# Changing a minibinder against a MazG-like domain

The starting design was a 69-residue minibinder modelled against a protein containing an NTP pyrophosphohydrolase MazG-like domain.

Target: MTNELIKYAELIREWSTERGLHDKDPRKQILKLGEEAGELFAGIAKKKIDLVKDAVGDVFVVIIIYCQQKGIKIDEVLEAFNVTQRSYEENDNDSTLYSLKLMQKIGMLAADTIYSDNNNDIRLQVTWVLEDLLTVCQVKNLDFIECIEMAYNEIKDRKGEMKDGTFVKASDLENND

Starting binder: MILKKFNFGKDLSEFNVLVFAAVYIRENGSENADEDEALKLYFELNPDLSDEEKEKVKKLVKYYFKRFL

Predicted structure:
């Protein structure tokens, strides 16, 4: 799993760099993280597994770009993530609980983005977000790498433009005209 | 538990010590997490550290315990 995560993280960073996302405001990227996590939570609440599957990969993509913008070495985070990973073989399949834990961790990452001057604290908080993202994915019986692959395959051909330091999909630009 | 998966023998980094300290505090609870016991466990899991590496780990664990507790 770690080697596949590092592979997709590299591909996502290349995509982001080609489109000028790599040096944009990480605070706006946290807003994007909230948006994609909201789609994940909507899928959980409405019991729409295809929405959940789509959102897991999108959340991962947003996290990788956030780390790129912060200058965080993601490989150490992905290695730590594999070590901190909780066993999903426990008899706890409460997807609402783990979605709330993920929401909590995203809020703590937002706080660190505002107030922390220490990249190791932010790296740790990213690790916790990834841990809870994976747990939600596992509780829903989804394959984490498959979700990420699906998200990357969708974005690699995507067109759009930068608006206020955020990548905006071409479809969203048509709606905002 | 999760702490038995820490392998720092090849690539000791500040971030790996940070992760160890954070997981130790999480698993024991803030009220029960003891710095000296955490260090004892860390050195049991990583028995081949040099004296210099041990001093680096002690400084980092002390720093992170202050930040997390």
């Amino acid at each position: 799993m770690t080697n596949e995560l590092i592979k997709y993280a590299e591909l996502i960073r290349e995509w982001s760099t080609e489109r000028g996302l790599h040096d944009k405001d990480p605070r706006k990227q946290i807003l994007k993280l909230g948006e994609e996590a909201g789609e994940l939570f909507a899928g959980i609440a409405k019991k729409k597994i295809d929405l959940v599957k789509d959102a897991v990969g999108d959340v991962f993509v947003v996290i990788i770009i956030y780390c790129q913008q912060k200058g965080i070495k993601i490989d150490e985070v992905l290695e730590a993530f594999n070590v901190t990973q909780r066993s999903y073989e426990e008899n706890d399949n409460d997807s609402t609980l783990y979605s709330l834990k993920l929401m909590q961790k995203i809020g703590m990452l937002a706080a660190d983005t505002i107030y922390s001057d220490n990249n190791n604290d932010i790296r740790l908080q990213v690790t916790w977000v990834l841990e809870d993202l994976l747990t939600v994915c596992q509780v829903k019986n989804l394959d984490f790498i498959e979700c990420i692959e699906m998200a990357y395959n969708e974005i690699k051909d995507r067109k759009g433009e930068m608006k206020d330091g955020t990548f905006v999909k071409a479809s969203d630009l048509e709606n905002n005209d | 538990m999760i702490l038995k998966k820490f392998n720092f023998g090849k690539d000791l980094s500040e971030f790996n010590v940070l992760v160890f300290a954070a997981v130790y505090i999480r698993e024991n609870g803030s009220e029960n997490a003891d710095e000296d016991e955490a260090l004892k466990l860390y050195f049991e899991l990583n028995p081949d550290l040099s004296d210099e590496e041990k001093e680096k780990v002690k400084k980092l664990v002390k720093y992170y315990f202050k930040r997390f507790l």

The binder's first helix lay across a helical face of the target, with F15 against E76, V77, R123 and L124. L18 touched target N120 and L124, V19 met A80, A22 met L124 and W128, and V23 met T84 and W128. Binder R26 formed a salt bridge with target E131, and F6, in a loop, rested on V83. From the binder's third helix, R67 paired with target D121 and F68 leaned on L124.

All structures and binding effects here come from computation, not experiment. Each variant was built on the running best and compared with it. Residues numbered up to 69 are the binder's, and all higher ones mentioned are the target's.

## F6→L, F15→I, L18→Q, R26→Q

Computed binding went down, and the variant could not be placed reliably on the target. F15 and L18 had both covered target L124; isoleucine offers less surface than a ring, and glutamine is polar. Q26 also lacked the charge to pair with E131. Any of these, or losing the ring at V83, could have contributed.

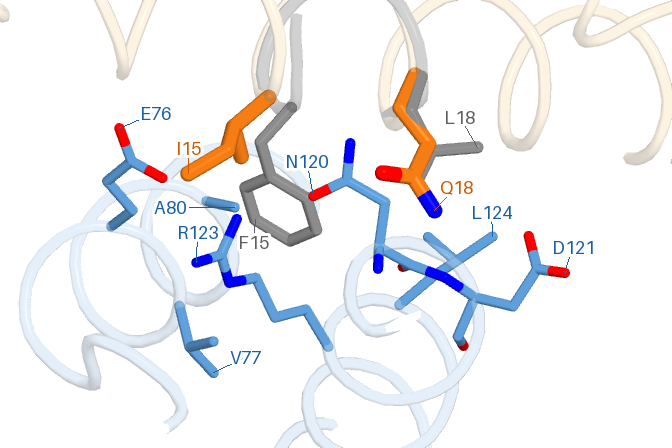
F15→I and L18→Q on the earlier pose near target E76, N120 and L124, with old side chains gray, new ones orange and target residues blue. The close-ups each come from a single predicted structure, whose polar contacts are dashed; some don't hold up in repeat predictions, and the text doesn't count them.

## K5→S, L18→N, R67→Y

This was a poorer predicted binder, with no dependable pose. Loop residue K5 had only grazed target V83, so the likelier costs were a short, polar asparagine beside L124 and a neutral tyrosine replacing the salt bridge to D121.

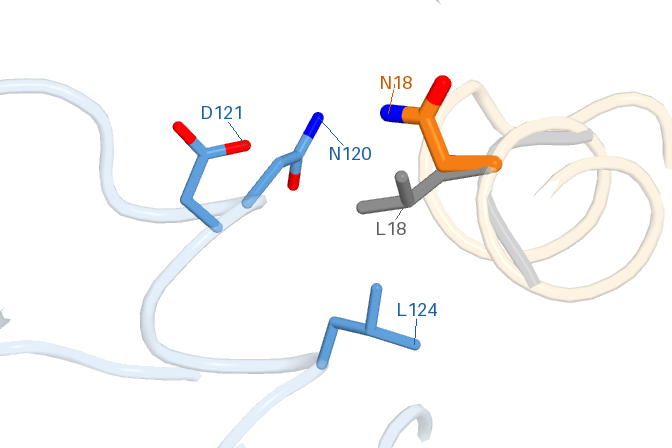
L18→N overlaid on the earlier pose, with target N120, D121 and L124.

## F6→Y, L60→E, Y63→H, R67→K

Predicted binding stayed about level, so the start remained the running best. In the third helix, H63 hydrogen-bonded to target D121, where tyrosine had made no lasting contact, and K67 paired with both D112 and D121. Position 60 stayed off the interface.

Binder Y64 gained L124 and F68 gained M108, but L18 and F68 lost L124, F15 lost V77, and Y6 only brushed V83. The gains and losses may have cancelled.

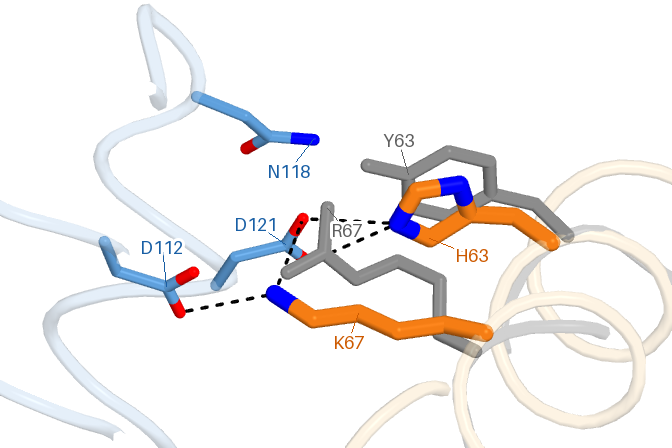
R67→K and Y63→H near target D112 and D121, with the old binder laid onto the new pose.

## S13→I, R26→L, Y63→F, R67→Q

These changes were predicted to weaken binding, and the placement became uncertain. S13 had scarcely reached target E76, and Y63 had no consistent partner. Removing both arginines, and with them the pairings to E131 and D121, seems the more plausible cause.

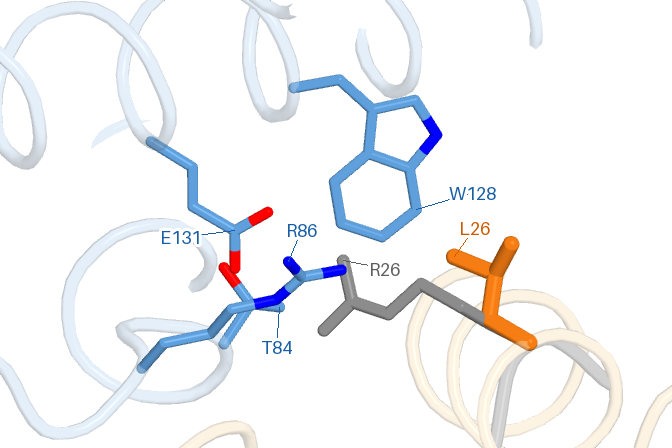
R26→L on the earlier pose, beside target W128 and E131.

## I2→M, S13→G, R26→I, Y64→F

Computed binding fell, leaving no clear docking arrangement. Binder I2, S13 and Y64 had all been marginal contacts. R26 had a definite partner in target E131, whose carboxylate an isoleucine cannot complement, making that change the main suspect.

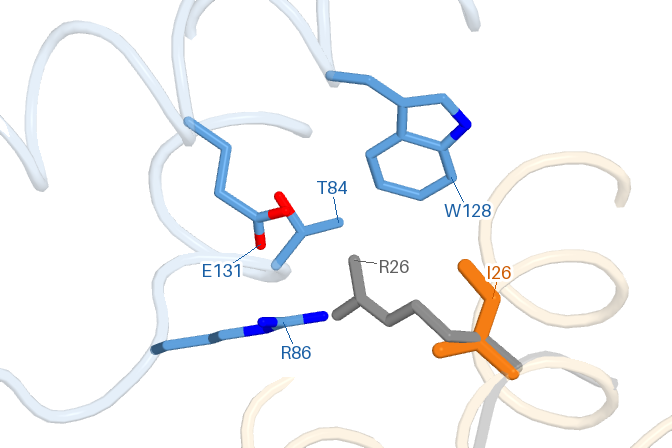
R26→I superimposed on the earlier pose, near target T84 and E131.

## F6→H, L18→F, V19→F

The variant was a poorer predicted binder and had no trustworthy pose. Binder L18 and V19 had fitted against target L124 and A80, and two bulky rings may have crowded the helix away from them. Histidine also offered V83 a more polar partner.

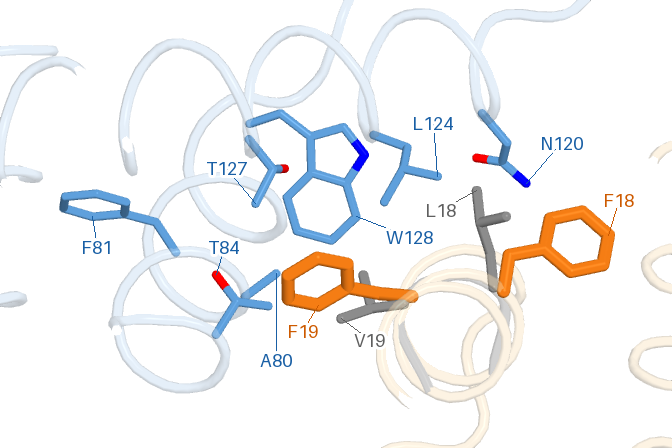
L18→F and V19→F on the earlier pose, facing target A80, T84 and L124.

## I2→F, L18→A, A33→P

Predicted binding weakened, with no well-defined complex. Alanine probably could not span L18's reach to target N120 and L124. I2 had only skimmed the stretch from V83 to R86, and A33 sat in a loop off the interface, although proline could have altered that loop's shape.

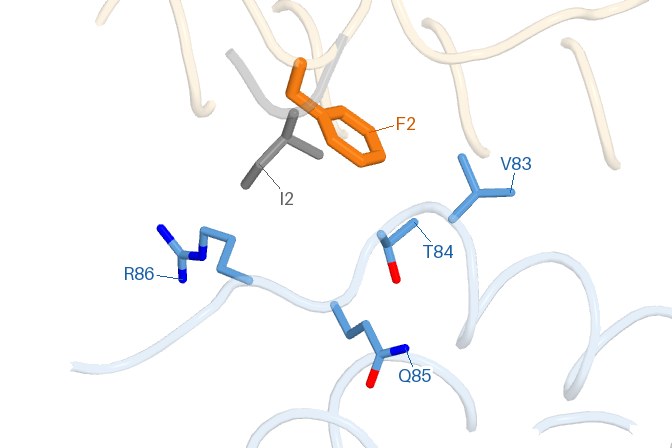
I2→F beside target V83, T84, Q85 and R86.

## I2→V, V19→A, Y63→F

Computed binding dropped here too, and the binder's position was unresolved. Of the replaced residues, only V19 had been firmly seated, on target A80. Trimming it might have left a gap, but the contacts give no fuller explanation.

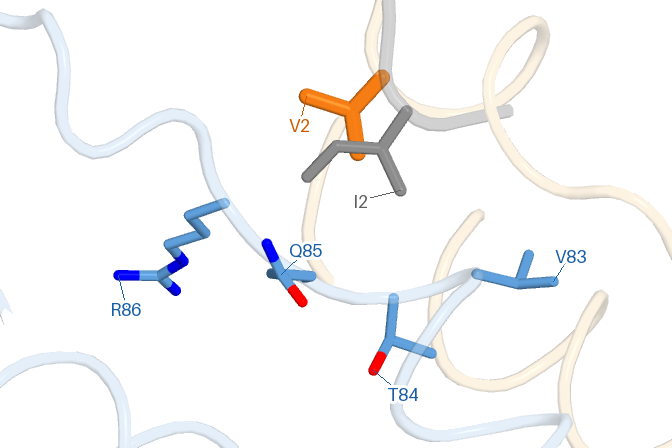
I2→V placed on the earlier pose, near target V83 and R86.

## F6→L, R26→E, R67→L

This combination was predicted to weaken binding and gave no convincing pose. Binder E26 would put a negative charge where arginine had paired with target E131, while L67 had no charge to offer D121. L6 also removed the ring from V83.

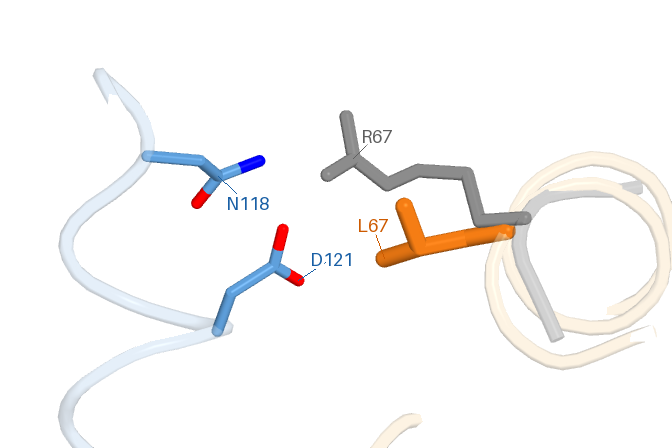
R67→L on the earlier pose, with target N118 and D121.

## F15→W, R67→N, F68→M

A poorer predicted binder resulted, without a reliable placement. Tryptophan may have been too large for F15's site among target E76, V77, R123 and L124. However, asparagine also gave up the D121 salt bridge, and methionine replaced a ring on L124.

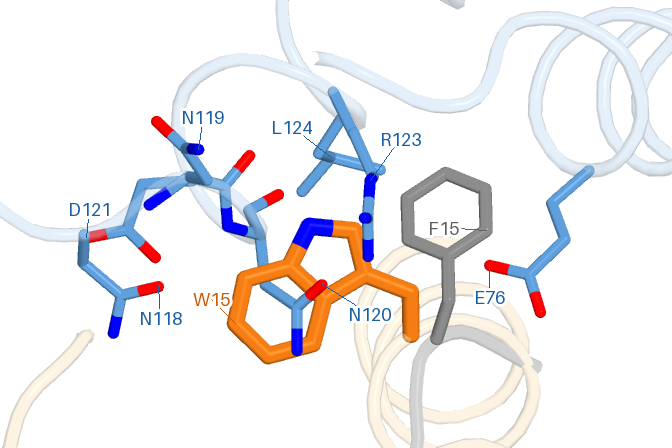
F15→W overlaid on the earlier pose, among target E76, R123 and L124.

## E14→R, F15→Y, R26→M, Y63→R

Computed binding declined, and the pose was indeterminate. Binder E14 and Y63 had contributed little contact. Y15 added a hydroxyl that may have been hard to accommodate in a partly nonpolar site, and M26 kept a long side chain but lost the charge facing target E131.

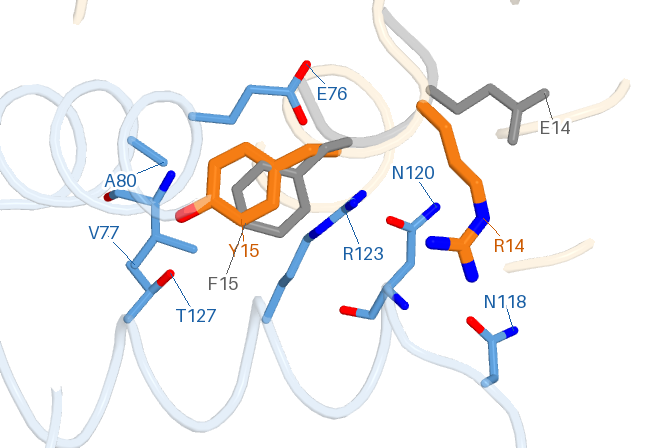
F15→Y and E14→R on the earlier pose, near target E76, N120 and R123.

## F6→Y, Y63→H, Y64→F, R67→K

Computed binding went up, and all four changes were carried into a new running best. Binder Y6 kept the contact with target V83. H63 hydrogen-bonded to D121, and K67 bridged D112 and D121, suiting that acidic patch. Whereas Y64 had just brushed N120, F64 lay against the hydrophobic L124 and W128.

Elsewhere, R26 gained a hydrogen bond to the T84 backbone and F68 reached M108 and D121, though L18 and A22 lost L124. The earlier variant that came out level had L60→E instead of Y64→F, so either keeping L60 or gaining F64 could explain the difference. Y64→F had also appeared in a poorer variant, alongside the loss of R26.

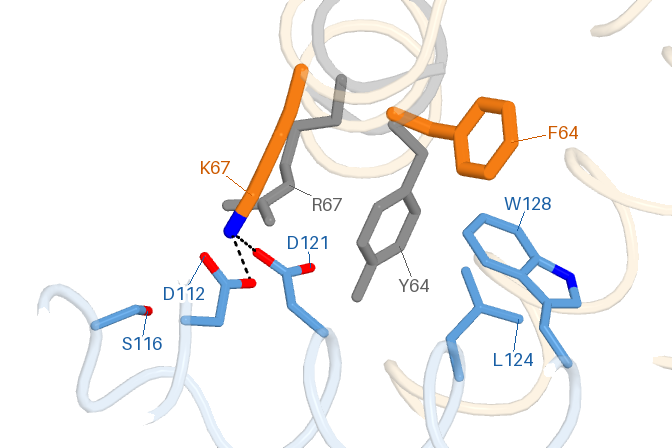
R67→K and Y64→F near target D112, D121, L124 and W128, with the old binder laid onto the new pose.

## F15→H, V19→T, K67→P

Computed binding fell sharply, and no credible pose remained. Binder F15 had been nestled among target E76, V77, A80, R123 and L124, where histidine would be smaller and more polar. Proline removed the salt bridges to D112 and D121 and could have distorted the third helix. V19 was by then only lightly engaged.

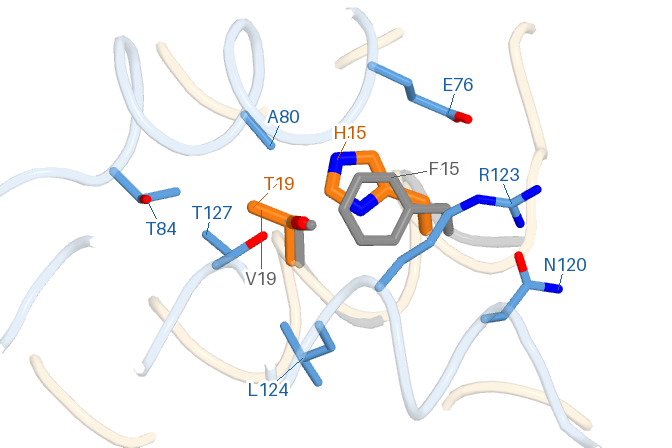
F15→H and V19→T on the earlier pose, near target E76, A80 and L124.

## D34→T, K56→L, F68→Y

This was a better predicted binder and became the running best. Binder Y68 kept the ring's contacts with target M108, D121, L124 and W128 while adding hydrogen bonds to D121 and Q125. Tyrosine plausibly suits a hydrophobic site with a polar rim. Positions 34 and 56 had no lasting target contact before or after, though indirect effects cannot be excluded.

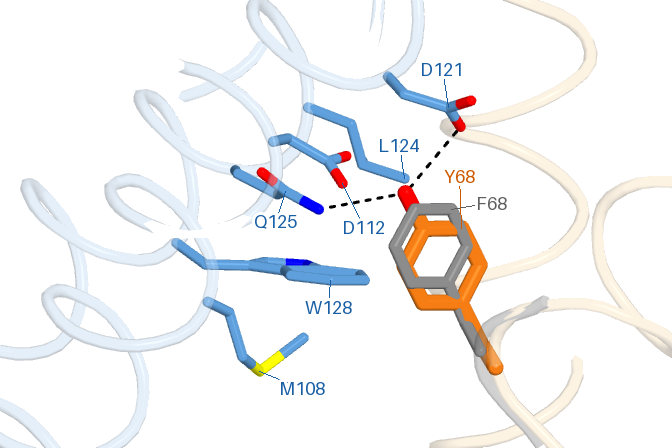
F68→Y among target M108, D121, L124, Q125 and W128.

## E14→P, A22→V, I25→V

These changes were predicted to strengthen binding, and all were kept. In the binder's first helix, A22 had touched only target W128, whereas V22 reached L124 as well, perhaps filling spare room. Position 14 still only grazed N120, and position 25 stayed clear of the target.

Binder L18 regained L124, I2 settled against R86 and S87, and R26 was no longer close to the like-charged R86, although F64 lost W128. The gain cannot be assigned to one change.

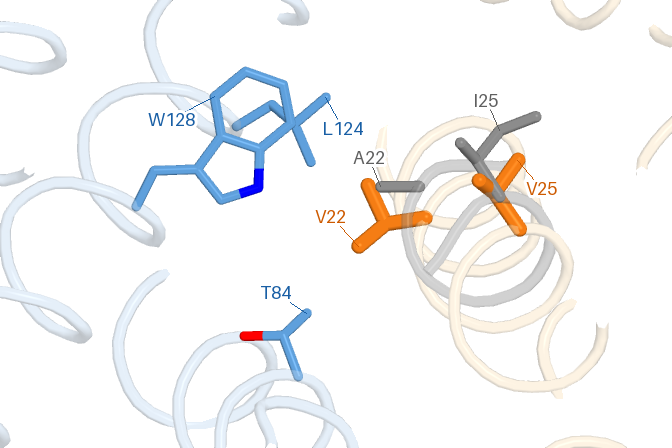
A22→V and I25→V, with target T84, L124 and W128.

## Y6→Q, L18→Q, R26→Y

The variant was a much poorer predicted binder, with no secure placement. Binder R26 had been pairing with target E131, hydrogen-bonding to S87 and the T84 backbone, and resting against S87 and Y88. A neutral tyrosine was unlikely to reproduce that network. The glutamines also put polar groups where Y6 and L18 had covered V83 and L124.

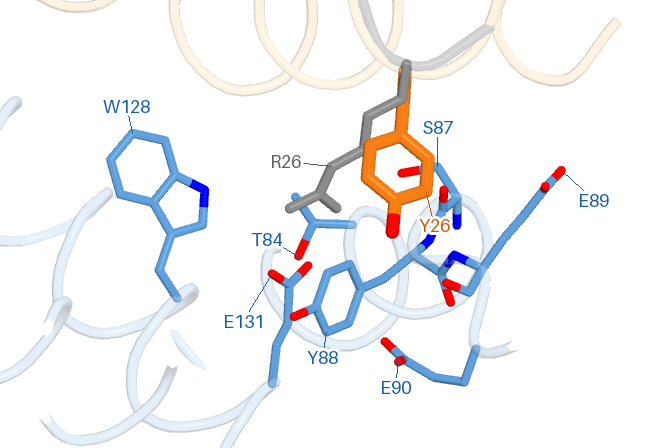
R26→Y on the earlier pose, near target T84, S87, Y88 and E131.

## What the predictions favor for this target

The best design overall carried F6→Y, E14→P, A22→V, I25→V, D34→T, K56→L, Y63→H, Y64→F, R67→K and F68→Y. It was a far better predicted binder than the start, with a confidently modelled interface.

Final binder: MILKKYNFGKDLSPFNVLVFAVVYVRENGSENATEDEALKLYFELNPDLSDEEKELVKKLVKHFFKKYL

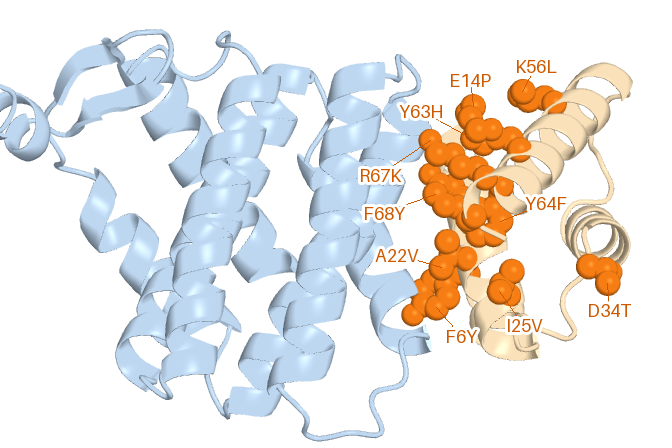
The final complex, with the target pale blue, the binder pale orange and side chains that differ from the start as orange spheres.

The predictions favored hydrophobic cover over target L124 and its neighbors, supplied by binder F15, L18, V22, F64 and Y68, with V22 and Y68 also reaching W128. At the edge, aromatic residues at binder positions 6 and 8 covered V83, and I2 met R86 and S87.

Around that core, they favored positive charges facing the target's acids: arginine at 26 for E131 and lysine at 67 for D112 and D121. Hydrogen-bonding rings completed the interface, with H63 meeting D121 and Y68 meeting both D121 and Q125.

Changes always came in groups, so warnings about single positions are inferences. Still, every variant that replaced binder F15, L18, V19 or R26, or removed the positive charge at 67, was a poorer predicted binder. The predictions argue against resizing those hydrophobic residues or making them polar, and against leaving the target's acids without a positive partner.